This site on a MerR family transcriptional regulator poses a mixed chemical problem: its helices and loops set oily and aromatic side chains among charged groups and exposed backbone. A binder must cover the former without leaving the latter short of polar partners. All structures and binding outcomes here are computed, not measured.

Target: MPLKNQSRLYTISDLASEFGITPRTIRFYESERLLEPESRESHGTRHYGERARVRLKLILRGKRLGFSLAESKSLIELYNADSDNTEQLQRFLELIAQHRQQLQRQKQDIAVLEQELDAAEQRVRQAMPGSTAN

Starting nanobody: QVQLQESGGGLVQAGGSLRLSCAASGRNVNDYILGWFRQAPGKEREFVAAVSWSGRSTYNADSVKGRFTISRDNAKNTVSLQMNSLKPEDTAVYYCAAAKFAGDNEDEYLYWGQGTQVTVSS

This is the structural model for those sequences.
Amino acid sequence: MPLKNQSRLYTISDLASEFGITPRTIRFYESERLLEPESRESHGTRHYGERARVRLKLILRGKRLGFSLAESKSLIELYNADSDNTEQLQRFLELIAQHRQQLQRQKQDIAVLEQELDAAEQRVRQAMPGSTAN
Amino acid sequence: QVQLQESGGGLVQAGGSLRLSCAASGRNVNDYILGWFRQAPGKEREFVAAVSWSGRSTYNADSVKGRFTISRDNAKNTVSLQMNSLKPEDTAVYYCAAAKFAGDNEDEYLYWGQGTQVTVSS
């Protein structure tokens, strides 16, 4: 009856290698209760299930998107493998919108600074000897 | 944006103790792993110790394990490094640093202090 080949198990080295991070980083996440090992024992090799692997993916996605630790925890806590995750996805959309809005403000600030540099450059070029057809 | 300022460096005899402190300021300091690195003259900067976001977990480099203890106080936004049984090879500039999600690679640390000199005499 091969219908129950559900959970693949991963060592800390497997996860570290897959995601390009160190085992120390994974242990930090575990100490913050963002991940849990499957087998509970600390003696011998720790094993992680697919639930922990999915949580690690969510953490690292949040890092790439610039989310805070608290924001990433809120998404992880809403995740349920046995549901459509509508609430988590709605929260994710909220965070994306907030971070996009922040990026747009930063882009506007850069554009204003570029305009100020352009104006300053124009004044300097006009003040240089021989800039006018005098 | 996080600003870091170290203090507590100085001259100490071998076998002695010293406590470094780092004041962290800025928004969301608690979203960062805090750590210490050091750089001896003519050598690459090396990891010394790191402490997790909550302070619940710490890691030390093998060269300082059992002698150095890192801790953080999130209410005061400080991280400390207690250095015991100091050796001349511990002489270096010590840097406080902050990383968002990882704690042992220099490349993961986004913010750095100016450093504080520790000199251990024979």

Numbering runs sequentially along each chain, not by an antibody scheme. Swaps are always in the binder, and each design is compared with the best design so far.

## Positions 101 and 102

Do tyrosine in place of Phe101 and serine in place of Ala102 hurt binding?

Prediction: No, they help greatly, and both carry forward. In CDR3, Tyr101 keeps a ring against the target's Ile59 and Lys63, adds packing around Leu69, and hydrogen-bonds to Ser72 and nearby backbone. Ser102 bonds to the target's Thr25, which alanine only grazes. Both new hydroxyls may contribute.

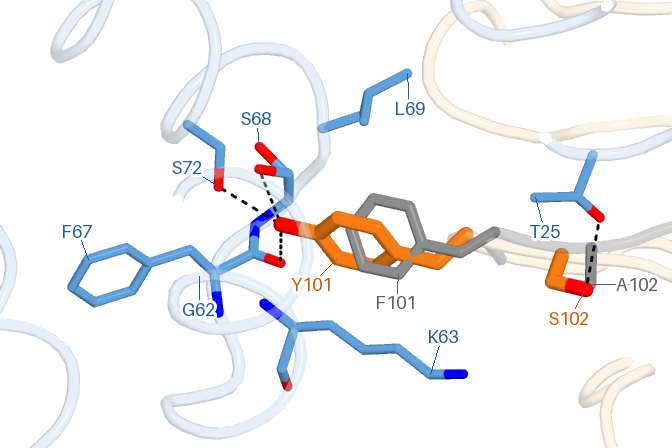
Tyr101 and Ser102 near the target's Thr25, Lys63 and Ser72, with old side chains gray, new ones orange and target residues blue. Here and below, any dashes link polar atoms that lie close in one sampled model; the discussion ignores those that don't recur across predictions.

## Positions 34, 101 and 102

True or false: methionine in place of Leu34, phenylalanine in place of Tyr101 and alanine in place of Ser102 would boost affinity.

Prediction: False; it falls sharply, and no reliable pose emerges. Leu34 in CDR1 has no steady target contact, so losing both hydroxyls is the likelier cause.

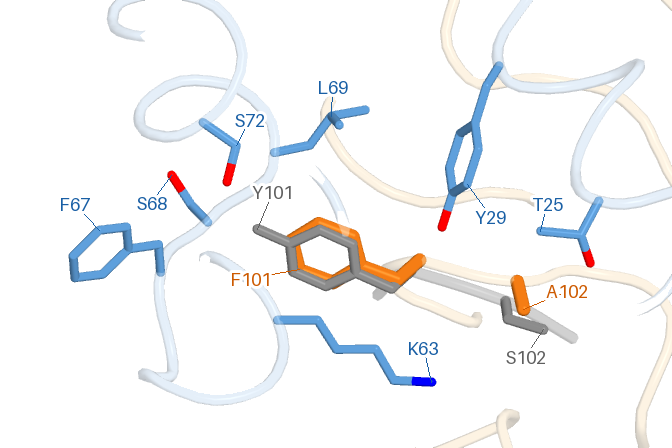
The Phe101 and Ala102 swaps beside the target's Thr25, Tyr29 and Ser72.

## Positions 51, 54 and 101

With isoleucine in place of Val51, phenylalanine in place of Ser54 and phenylalanine in place of Tyr101, does binding go down?

Prediction: Yes, a long way. Position 51 in CDR2 still only brushes the target's Phe28. Phe54 loses a side-chain hydrogen bond to the target's Glu32, while Phe101 packs but cannot make tyrosine's hydroxyl bonds. Either polar loss could matter.

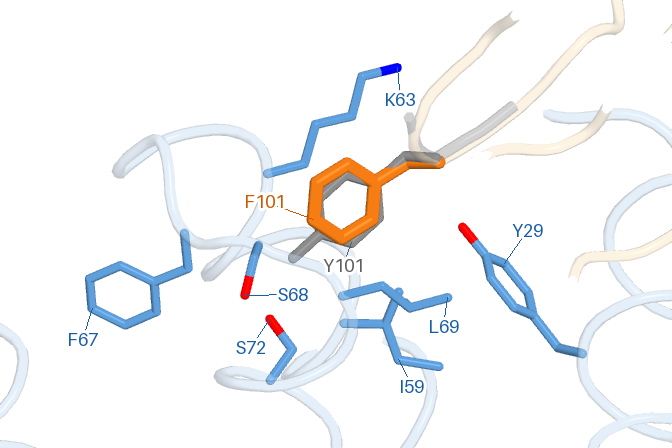
The Phe101 swap among the target's Ile59, Lys63, Leu69 and Ser72.

## Position 103

Does phenylalanine in place of Gly103 hurt binding?

Prediction: No, it helps, and the swap is kept. Glycine offers only a backbone hydrogen bond to the target's Arg24. The new ring lies against Arg24 and Phe28, probably covering surface that glycine leaves bare.

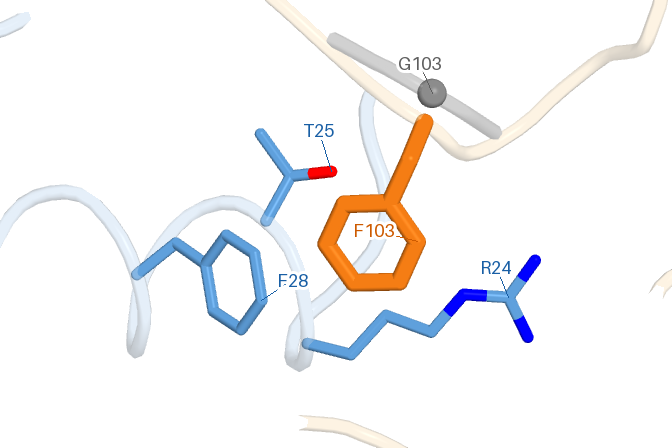
The Phe103 swap beside the target's Arg24, Thr25 and Phe28.

## Positions 33, 52 and 103

True or false: glutamine in place of Ile33, asparagine in place of Ser52 and tyrosine in place of Phe103 would raise affinity.

Prediction: False; it drops steeply. Tyr103 packs as phenylalanine does, but the pose shifts and binder positions 33, 52 and 53 leave the target's Phe28. Polar amides may suit that ring poorly.

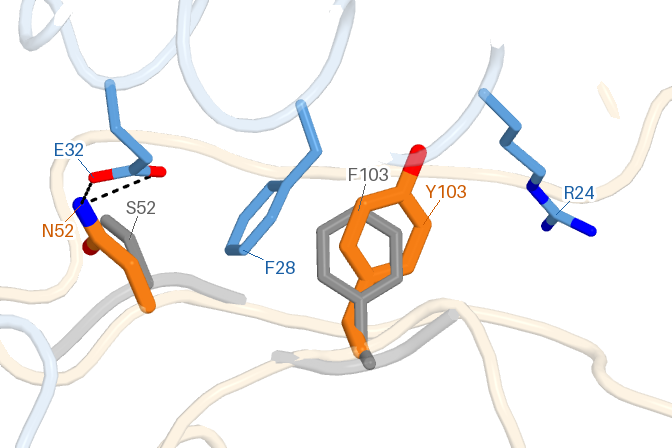
The Asn52 and Tyr103 swaps near the target's Arg24, Phe28 and Glu32, with the old binder laid onto the new pose.

## Position 101

With histidine in place of Tyr101, does binding weaken?

Prediction: Yes, greatly. Histidine retains only packing on the target's Lys63 and a bond to the Phe67 backbone. The smaller ring seems too short to span Ile59, Leu69 and Ser72.

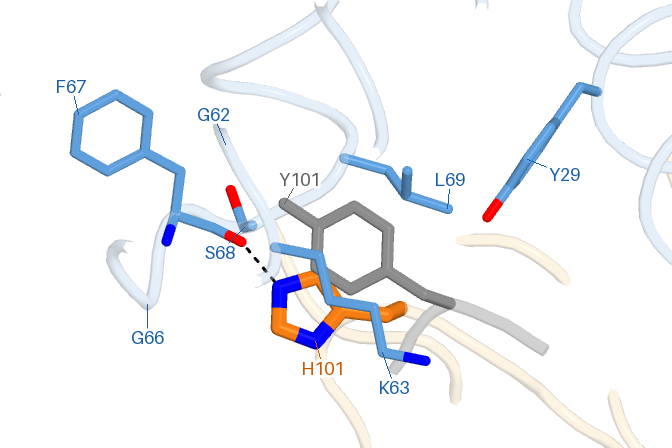
The His101 swap near the target's Lys63, Phe67 and Leu69.

## Positions 103 and 104

Do alanine in place of Phe103 and tyrosine in place of Asp104 hurt binding?

Prediction: Yes, badly, leaving no dependable pose. The swaps remove both the ring against the target's Phe28 and a carboxylate that hydrogen-bonds to Thr22 and Thr25 and pairs with Arg24. Their costs cannot be separated here.

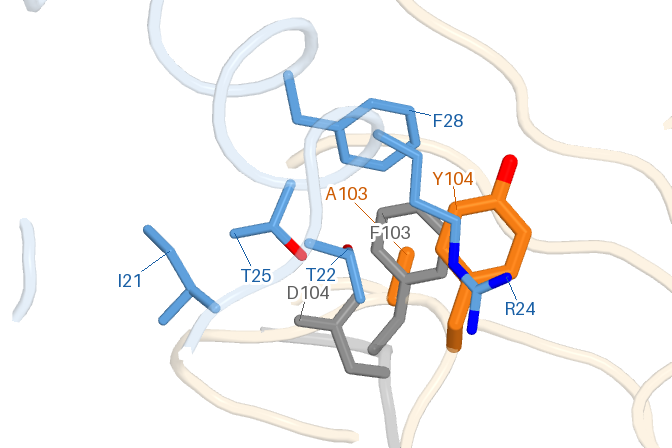
The Ala103 and Tyr104 swaps, laid onto the earlier pose, near the target's Thr22, Arg24 and Phe28.

## Positions 56 and 59

True or false: histidine in place of Arg56 and tryptophan in place of Tyr59 would strengthen binding.

Prediction: False; it weakens considerably. His56 loses arginine's bond to the target's Ser31 backbone, and Trp59 keeps Phe28 but leaves Arg24. The binder's Ser52 and Trp53 also lose Phe28, suggesting that CDR2 sits less snugly.

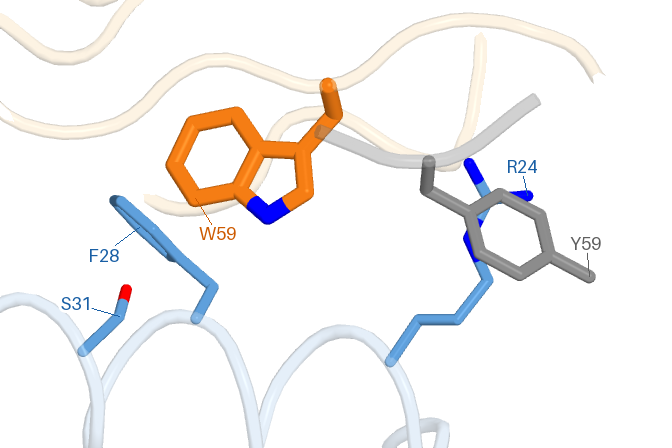
The Trp59 swap beside the target's Arg24, Phe28 and Ser31.

## Position 104

With phenylalanine in place of Asp104, does binding decline?

Prediction: Yes, sharply, and the model finds no convincing pose. Aspartate's small, charged group fits among the target's Thr22, Arg24 and Thr25. A bulky nonpolar ring cannot replace its hydrogen bonds, which probably explains the loss.

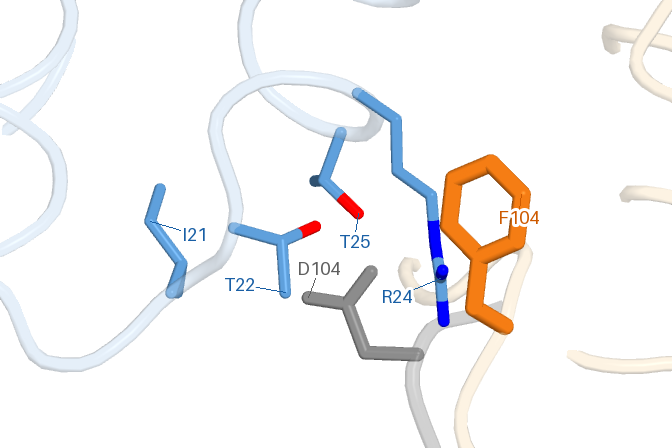
The Phe104 swap, laid onto the earlier pose, near the target's Thr22, Arg24 and Thr25.

## Positions 101 and 104

Do tryptophan in place of Tyr101 and tyrosine in place of Asp104 hurt binding?

Prediction: Yes, severely, and the pose becomes uncertain. Tryptophan lacks the hydroxyl that reaches the target's Ser72, but losing the binder's Asp104 may be enough by itself.

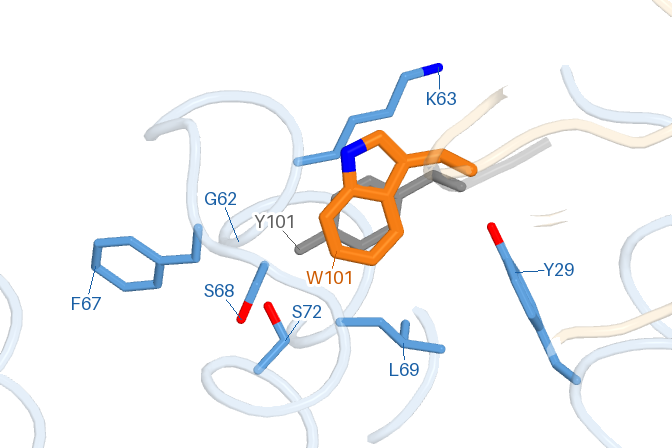
The Trp101 swap, laid onto the earlier pose, near the target's Lys63, Leu69 and Ser72.

## Positions 52 and 57

True or false: tyrosine in place of Ser52 and leucine in place of Ser57 would improve affinity.

Prediction: False; it plunges, with no trustworthy pose. Both serines touch the target's Phe28, hydrogen-bonding to Glu32 and Ser31 respectively. Larger side chains may not fit there.

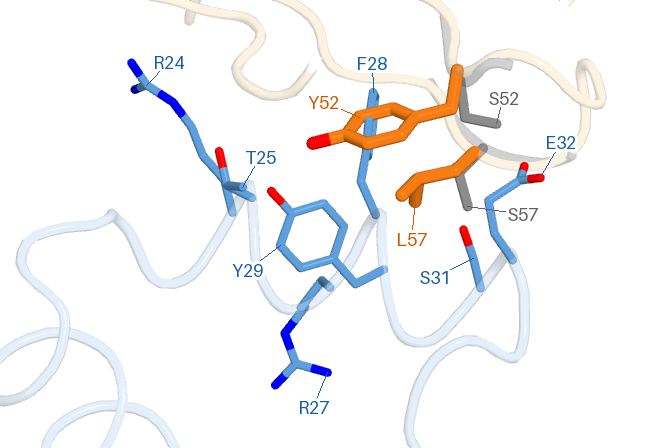
The Tyr52 and Leu57 swaps, laid onto the earlier pose, near the target's Phe28, Ser31 and Glu32.

## Position 57

With glycine in place of Ser57, does binding fall?

Prediction: No, it stays about level, and serine is retained. Glycine gives up the bond to the target's Ser31 and most contact with Phe28, so these appear dispensable at this position.

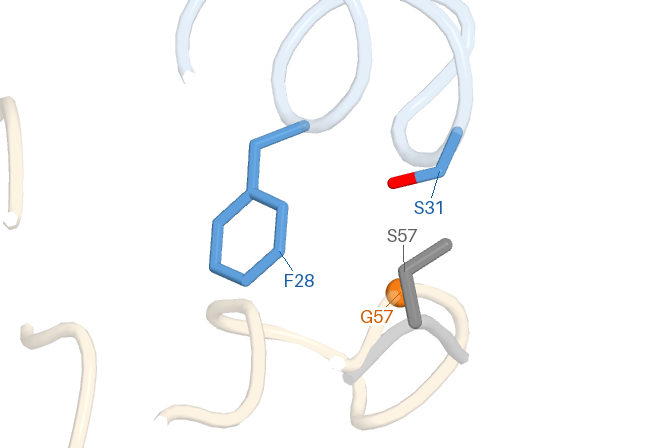
The Gly57 swap beside the target's Phe28 and Ser31.

## Positions 101, 102 and 108

Do phenylalanine in place of Tyr101, aspartate in place of Ser102 and serine in place of Glu108 hurt binding?

Prediction: Yes, substantially. Asp102 takes over Glu108's salt bridge to the target's Lys63 but abandons Thr25. Phe101 loses tyrosine's hydrogen bonds, and the binder's Trp53 leaves the target's Phe28 and Tyr29. The new charge pair apparently cannot compensate.

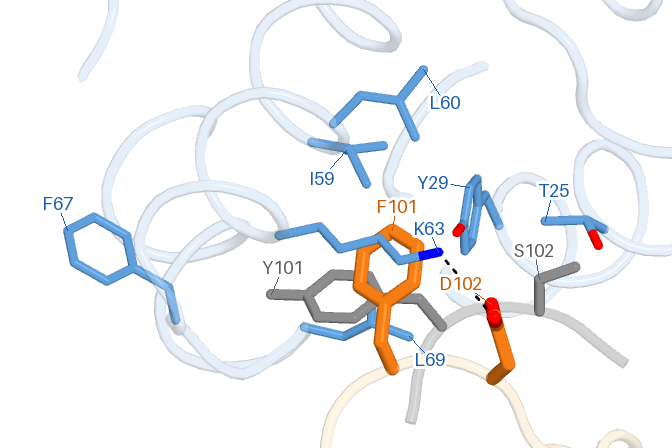
The Phe101 and Asp102 swaps near the target's Thr25, Tyr29 and Lys63.

## Positions 108 to 110

True or false: aspartate in place of Glu108, phenylalanine in place of Tyr109 and aspartate in place of Leu110 would boost affinity.

Prediction: True, it rises, and all three carry forward. None of these new CDR3 residues steadily touches the target, and salt bridges to its Lys63 and Arg24 disappear. The binder's Tyr101 adds packing on the target's Ser68 and Phe103 a backbone bond to Arg24, but the contacts do not clearly explain the gain.

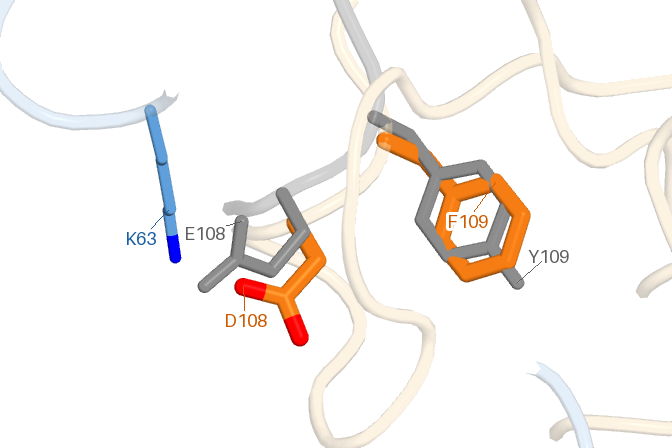
The Asp108 and Phe109 swaps with the target's Lys63.

## Position 52

With threonine in place of Ser52, does binding go down?

Prediction: Yes, a great deal. Threonine keeps serine's contacts with the target's Phe28 and Glu32, yet the binder's Ala50 loses Phe28 and Arg56 loses the Ser31 backbone. The extra methyl may nudge CDR2 out of place.

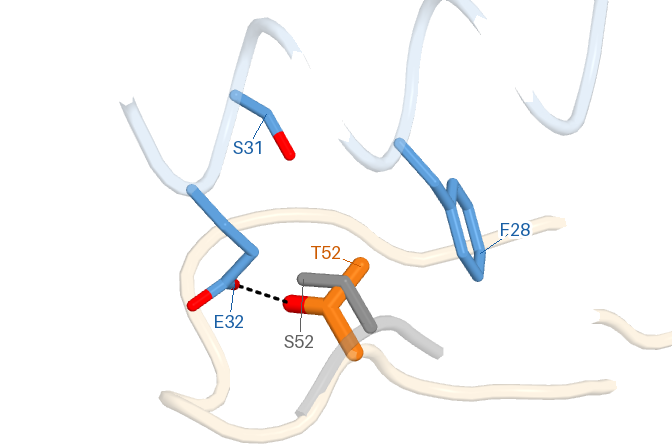
The Thr52 swap beside the target's Phe28, Ser31 and Glu32.

## What the target wants

The best design overall carries Tyr101, Ser102, Phe103, Asp108, Phe109 and Asp110. It has a confidently modelled interface and is predicted to bind far better than the start.

Final nanobody: QVQLQESGGGLVQAGGSLRLSCAASGRNVNDYILGWFRQAPGKEREFVAAVSWSGRSTYNADSVKGRFTISRDNAKNTVSLQMNSLKPEDTAVYYCAAAKYSFDNEDDFDYWGQGTQVTVSS

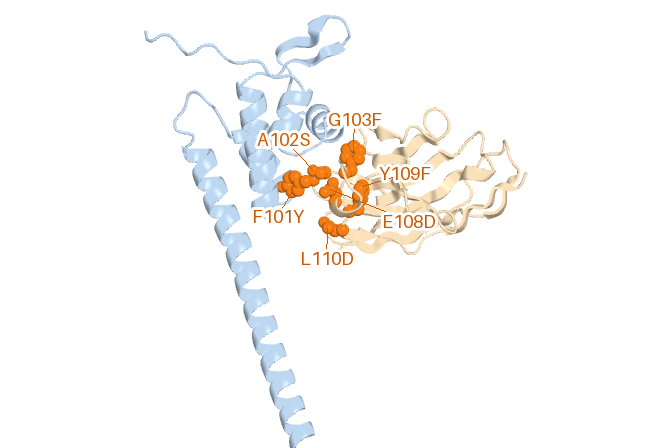
The final complex, with the target pale blue, the binder pale orange and changed side chains as orange spheres.

The predictions favor three CDR3 anchors: tyrosine at 101, packing between the target's Ile59, Lys63 and Leu69 while bonding to Ser72 and backbone; phenylalanine at 103, against Arg24 and Phe28; and aspartate at 104, bonding to Thr22 and Thr25. The binder's Ile33, Trp53 and Tyr59 surround the target's Phe28, while serines at 52 and 54 supply hydroxyls to Glu32.

They argue against removing the hydroxyl at 101, placing an aromatic ring at 104 or enlarging Ser52 even slightly. Position 57 tolerates glycine, and the salt bridges appear less important than close packing and well-placed hydrogen bonds.